We start with a nanobody that sits against the strands of a bacterial DUF2283 domain-containing protein, holding on mainly through CDR2 and a long CDR3.

The target: MRLSYHADTDSLYIHLVERPGTEAQEVAPGIVVDFDDSGKPVGIDIDHAQSVLDLTTLEAESLPLKVSTA

The starting nanobody: QVQLVESGGGVVQPGRSLRLSCAASGSISNIANEGWYRQAPGKQRELVASISSRRNLTNYADSVKGRFTISRDNSKNTMYLQMNSLKPEDTAVYYCYALVKIYSYGYYYSYERYWGQGTQVTVSS

Folding the sequences together gives this model.
């Protein structure tokens, strides 16, 4: 899962899987879900990210994957 | 970059029909989803109907299911809302709406939102 911030539009994109989206639906004001051809979600776009999110930190807890360390 | 112009609003008696139109112009090739919202006096704006650009997947508010039909004519870049069996509670300003996709590198997507100026629909006896 990958996060991308787009400063031009002040939006945060959450990549659920690395596949192209072919359809979009705004599920709440400022929140769009992208779907593939099978109707499965592939990404989430959050508009006005600096006003609705805390972008000064990012924490992930209890994810079922290994975090690489140096 | 997208302009939306509504038409077709008016005053009608209960049980009658109206058809709203929304003509789109400008950078319309990137419209991903479009639809209609309405706002009655003293109420919050609510979704009425939407239609996706690629597969024409429709969504309706429960209050209008079976009475309203959204459609699109791509040759005219115009979206329609057919409103049948109108009720006094359908009285509102109706806004057309477009969700426009913006590409970035890779599979990163962001969206801009465009609204029409609104058209009044009044249902009264």
């Amino acid at each position: 899962m990958r996060l991308s911030y787009h400063a031009d539009t002040d939006s945060l994109y959450i990549h659920l899987v690395e596949r192209p989206g072919t359809e979009a639906q705004e599920v709440a004001p400022g929140i769009v879900v992208d779907f593939d051809d099978s109707g499965k979600p592939v990404g989430i776009d959050i508009d006005h990210a600096q006003s609705v999110l805390d972008l000064t930190t990012l924490e992930a807890e209890s994810l079922p994957l290994k975090v690489s360390t140096a | 970059q997208v302009q939306l112009v509504e038409s077709g609003g008016g005053v009608v008696q209960p049980g009658r029909s109206l058809r709203l139109s929304c003509a789109a112009s400008g950078s319309i090739s990137n419209i991903a989803n479009e639809g209609w919202y309405r706002q009655a006096p003293g109420k919050q704006r609510e979704l009425v109907a939407s239609i996706s650009s690629r597969r024409n997947l429709t969504n309706y508010a429960d209050s209008v299911k079976g009475r309203f039909t959204i459609s699109r004519d791509n040759s005219k870049n115009t979206m329609y809302l057919q409103m049948n069996s109108l009720k006094p509670e359908d009285t509102a300003v109706y806004y057309c709406y477009a969700l426009v996709k913006i590409y970035s590198y890779g599979y990163y997507y962001s969206y801009e939102r465009y609204w029409g100026q609104g058209t009044q629909v009044t249902v009264s006896s």

Numbering runs sequentially along each chain, with no antibody scheme. Every structure and outcome here is a prediction, with no measured affinity behind it.

The nanobody's CDR2 gathers around target E23. In CDR3, Y107, Y108 and Y109 spread from target P20 across S4, H6, Y13 and H15, Y111 lies over target V32 and D34, and R113 pairs with target E26 and D47. Each mutant is compared with its parent, the best design up to that point.

We begin with Y108->F + Y111->D, and the predicted effect is negative. In the parent, Y108 rests against target S4, H6 and H15, while Y111 covers A24, V32, D34 and D45 and hydrogen bonds to D34. The mutant cannot be placed reliably, so its contacts are unknown. Trading a ring for a carboxylate beside two target aspartates is a plausible cause.

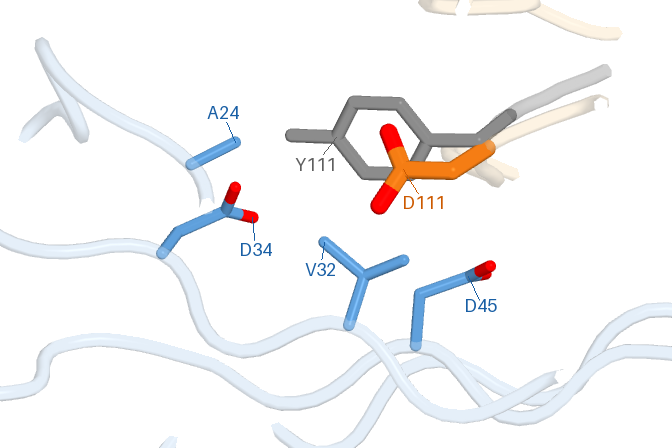
Y111->D laid onto the parent's pose near target A24, V32, D34 and D45, with the old side chain gray, the new one orange and target residues blue. Dashes in these pictures mark polar contacts in a single prediction; some don't hold up in repeat predictions, and the text doesn't count them.

With R54->S + S110->K, computed binding stays about level. CDR2 position 54 gives up its contacts with target T22 and E23, while K110 exchanges a hydrogen bond to target T9 for salt bridges with D45 and D47. Neighboring R55, Y109 and Y111 each lose a contact too. Gains and losses may simply cancel, and we keep the parent.

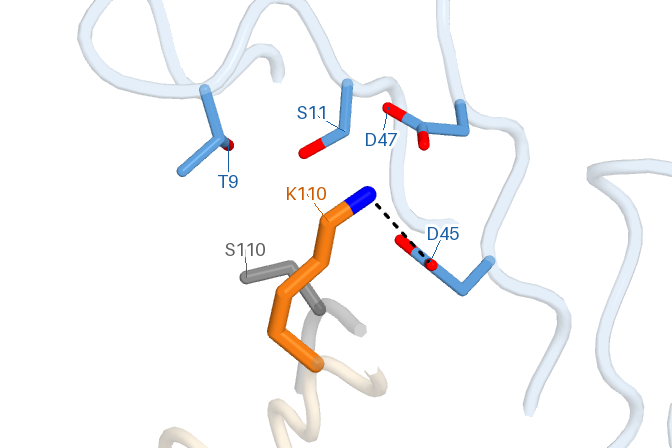
S110->K with target T9, S11, D45 and D47.

L99->Y + R113->F is predicted to destabilize the complex severely. In the parent's CDR3, L99 touches target V32, and R113 lies along E26, G30 and D47, forming salt bridges with both acids. No trustworthy pose emerges. Phenylalanine cannot replace those charge pairs, and tyrosine may be too bulky at 99.

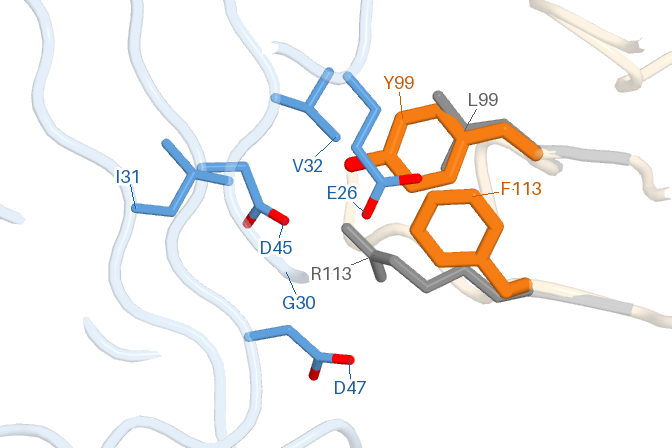
L99->Y + R113->F laid onto the parent's pose near target E26, G30, V32 and D47.

For S104->D + R113->I, computed binding goes down. S104 in CDR3 has no lasting contact to lose, whereas isoleucine again removes the charge facing target E26 and D47. The placement is uncertain, but this shared loss suggests that the arginine matters. Adding an acid near an acidic target may also contribute.

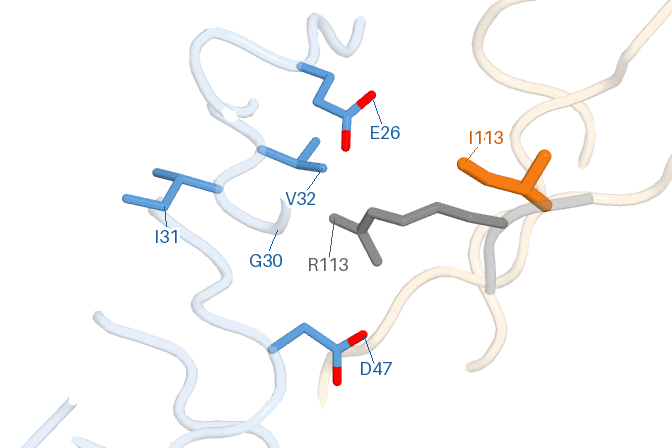
R113->I with target E26, G30, V32 and D47.

R55->K + S110->T has a negative predicted effect. The parent's R55 lies against target E23, bonds to it through its own backbone, and reaches the backbone of D37; S110 hydrogen bonds to target T9. Both swaps are conservative, yet the mutant has no dependable pose. Lysine has fewer hydrogen-bond donors and threonine adds a branch, but we cannot tell which matters.

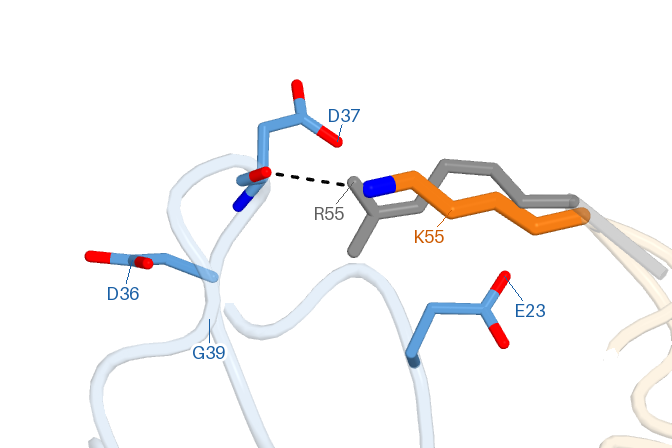
R55->K with target E23, D36, D37 and G39.

Next comes S52->P + Y107->S, which is predicted to destabilize the complex. Proline removes the CDR2 hydroxyl that bonds to target E23, and serine removes the CDR3 ring resting on target P20. Aromatic rings sit well on proline, so either loss could count, though the new arrangement is unresolved.

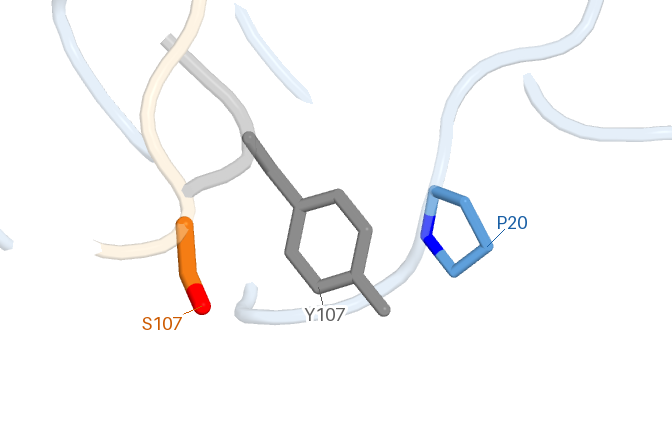
Y107->S beside target P20.

With Y108->Q + Y111->W, computed binding falls, and the nanobody's position is again in doubt. Glutamine offers less nonpolar surface to target S4, H6 and H15. Tryptophan keeps a ring at 111 but lacks the hydroxyl for target D34, so aromatic character alone may not be enough.

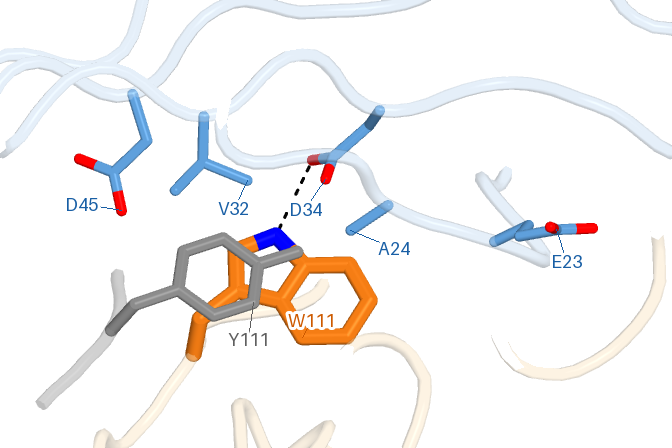
Y111->W with target A24, V32, D34 and D45.

The predicted effect of R54->N + Y111->L is negative. Asparagine shortens the side chain lying on target T22, and leucine gives up both the ring over target V32 and the bond to D34. There is no reliable pose to inspect. Since serine at 54 came through in an earlier pair, suspicion leans toward the loss of Y111.

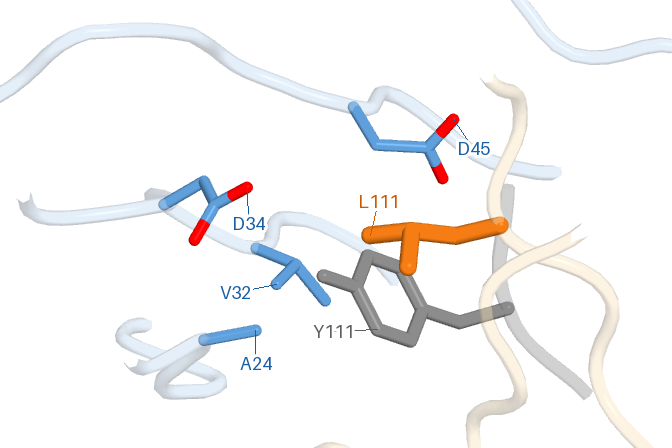
Y111->L with target A24, V32, D34 and D45.

For R54->G + Y107->N, computed binding probably goes down, although this call is less certain. The side chains that touch target T22 and P20 are removed or shortened, and glycine may loosen CDR2. With the placement unclear, those remain guesses, and the starting design is still our parent.

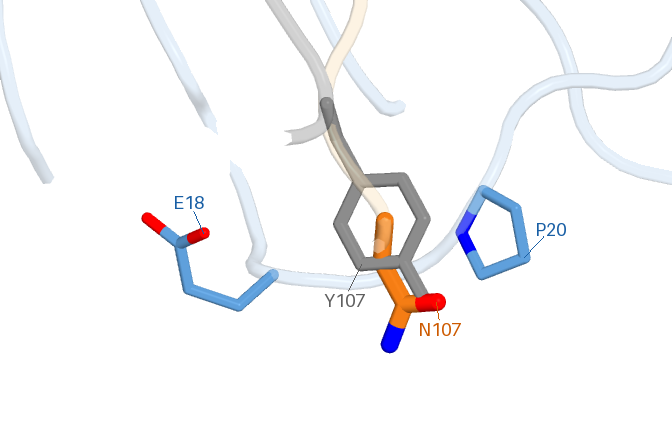
Y107->N near target E18 and P20.

R54->K + K101->R + Y108->I is predicted to stabilize the complex. K54 keeps the contacts with target T22 and E23 and adds a salt bridge to D37. In CDR3, K101 only grazes target G21, whereas R101 forms a salt bridge with D34. I108 keeps target S4 and H15 and trades H6 for Y13. Meanwhile, the nanobody's Y103 and S110 settle against target H6, and the backbone of G106 bonds to target R2.

New charge pairs suit this acidic surface, and the smaller isoleucine may let the loop fit more closely. We cannot divide the credit, and all three mutations go into the new parent.

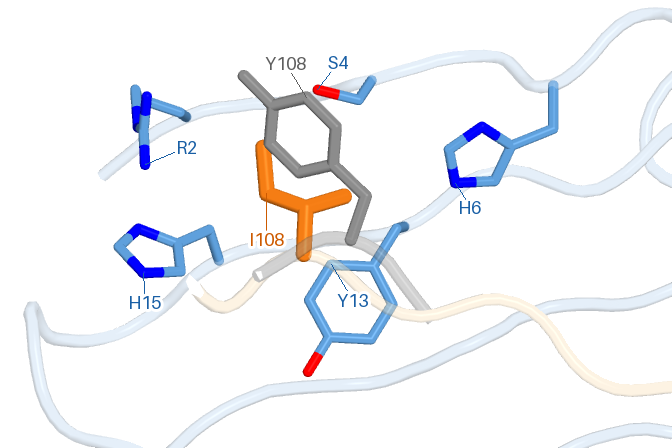
Y108->I with target R2, S4, H6, Y13 and H15.

With K54->R + S110->D, computed binding goes up. The restored arginine keeps the salt bridge to target D37 and now leans on E23 as well as T22. D110 retains the contact with target H6 and the hydrogen bonds to T9 and S11 that serine makes in this parent, and sits more snugly against T9. A carboxylate is a good acceptor for those hydroxyls, which may offset having target D45, a like charge, close by. Both mutations are carried forward.

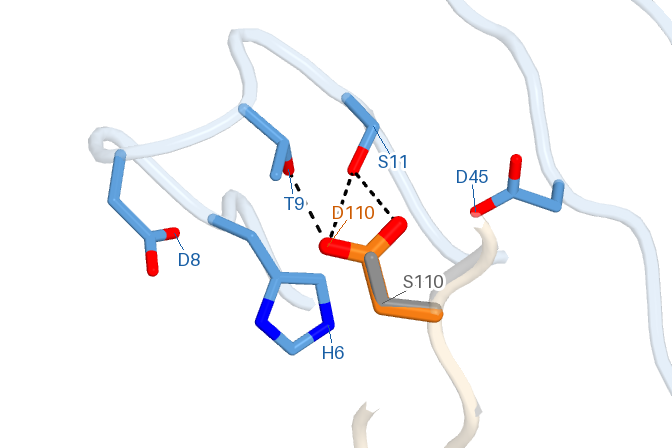
S110->D with target H6, T9, S11 and D45.

E34->M + S50->N has a positive predicted effect. In CDR2, S50 only brushes target Q25, but the longer N50 hydrogen bonds to it and to the backbone of E26. The nanobody's N33 also engages Q25, and framework Y37 meets target P29. CDR1 position 34 makes no persistent contact before or after, so any benefit there is presumably indirect, perhaps from removing a negative charge. This pair gives us the new parent.

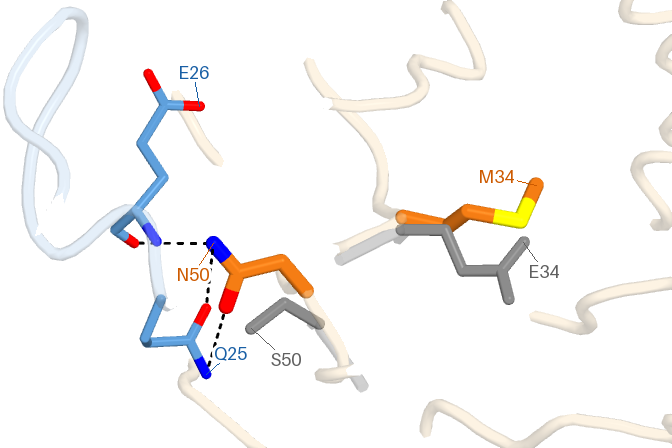
E34->M + S50->N with target Q25 and E26.

For Y109->W + Y111->L, computed binding drops. Y109 touches target Y13 and G21 and bonds to the G21 backbone; W109 instead spreads over Y13, H15, R19 and P20, with a backbone bond to H6. L111 keeps only target D45, losing A24, V32 and D34. CDR1 gains contacts at target E23 and A24, but the nanobody's N33, Y37 and Y97 no longer lie against target Q25, P29 and E26. The new contacts apparently do not repay those losses, and the parent stays.

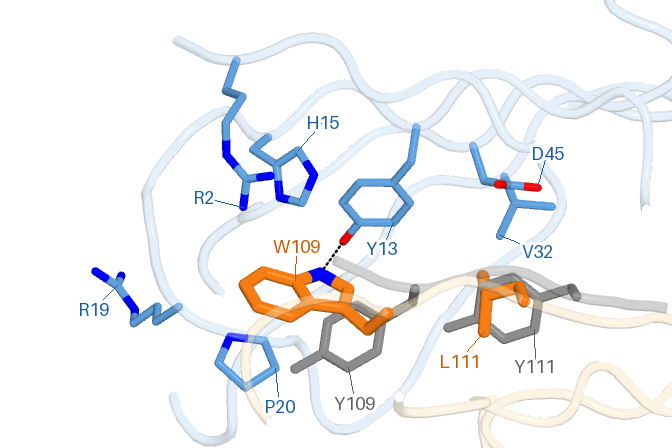
Y109->W + Y111->L with target Y13, H15, R19, P20, V32 and D45.

R54->Y + Y107->D is predicted to destabilize the complex greatly. Y54 holds on to target E23 but loses T22. Y107 by now lies along target E18, R19 and P20, and D107 abandons them for a salt bridge with R2. The nanobody's N33, Y97 and R101 lose contacts too. One new charge pair seems a poor exchange for a well-seated ring, though the change at 54 may share the blame.

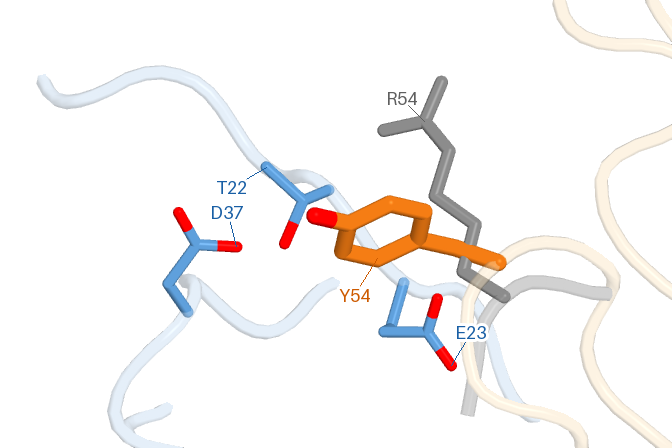
R54->Y with target T22, E23 and D37.

With I108->F + Y109->W, computed binding goes down sharply. I108 reaches target R2, S4, Y13 and H15, but phenylalanine keeps only Y13, and W109 finds no stable partner. The nanobody's N59 gains a bond to the target E26 backbone, while Y37 loses target P29 and R101 loses G21. Two enlarged neighbors may simply not fit this face.

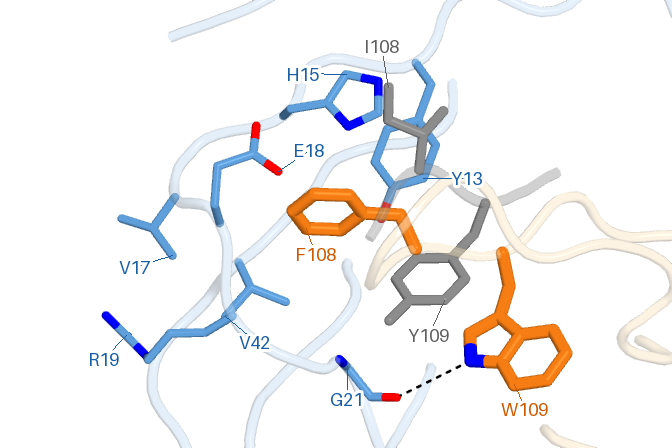
I108->F + Y109->W with target Y13, H15, R19 and G21.

The predicted effect of N33->Q + S53->D + Y97->R is strongly negative. In the parent, N33 bonds to target Q25 and the A24 backbone, S53 skims E23, and Y97 lies against E26 and bonds to it. The mutant has no credible pose. A longer amide may overshoot, and aspartate puts like charge near target E23. Arginine could in principle pair with target E26, but it does not rescue this combination.

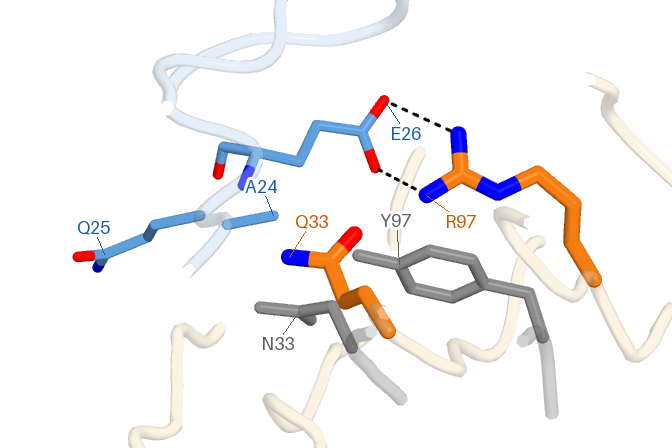
N33->Q + Y97->R with target A24, Q25 and E26.

S52->V + I108->R lowers computed binding steeply. Valine cannot make serine's hydrogen bond to target E23, and arginine brings a positive charge to the spot where isoleucine meets target R2, S4, Y13 and H15. Either could be responsible, and the pose is too uncertain to say.

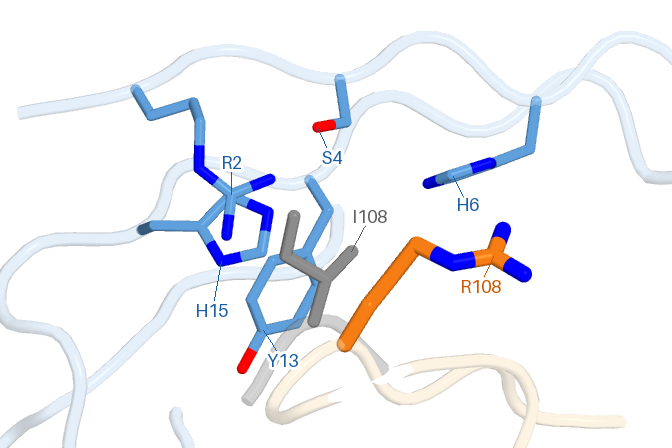
I108->R with target R2, S4, H6, Y13 and H15.

The best design overall is therefore the parent we have held since position 50 changed. It differs from the start by E34->M + S50->N + K101->R + Y108->I + S110->D, with arginine back at 54. Its predicted binding is far better than the start's, and its modelled interface is moderately confident.

Its sequence: QVQLVESGGGVVQPGRSLRLSCAASGSISNIANMGWYRQAPGKQRELVANISSRRNLTNYADSVKGRFTISRDNSKNTMYLQMNSLKPEDTAVYYCYALVRIYSYGYIYDYERYWGQGTQVTVSS

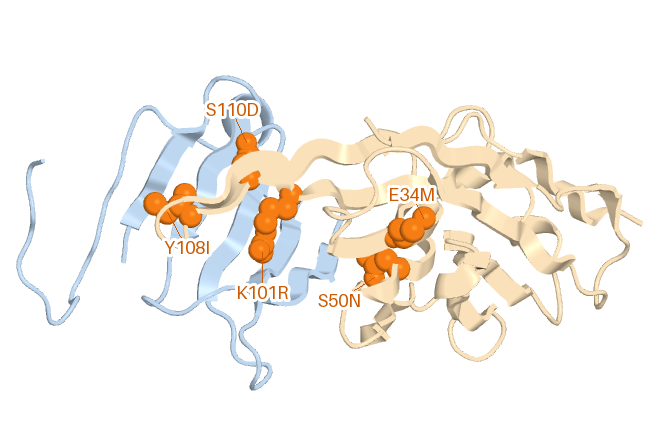
The whole final complex, with the target pale blue, the nanobody pale orange and side chains that differ from the start as orange spheres.

So what does this target want? Mutations always came in groups, so each preference is an inference. Along the target strand from T22 to E26, the predictions favor hydrogen bonding: serine at nanobody position 52, asparagines at 33 and 50, and tyrosines at 37 and 97. They favor arginines at 55, 101 and 113, facing target D37, D34 and the E26 and D47 pair. Arginine also suits 54, though that position is more forgiving.

In CDR3, the predictions favor tyrosine at 111 to cover target V32 and bond to D34, with leucine at 99 alongside. They also favor tyrosines at 107 against target P20 and at 109 by Y13 and G21, a compact isoleucine at 108 against Y13 and H15, and aspartate at 110 to accept bonds from T9 and S11.

What they disfavor is replacing Y111 or Y107, putting a hydrophobic residue at 113, removing the hydroxyl at 52, or using a bulky or polar residue at 108 or tryptophan at 109. Even on this acidic target, charge is predicted to help only as part of a good local fit.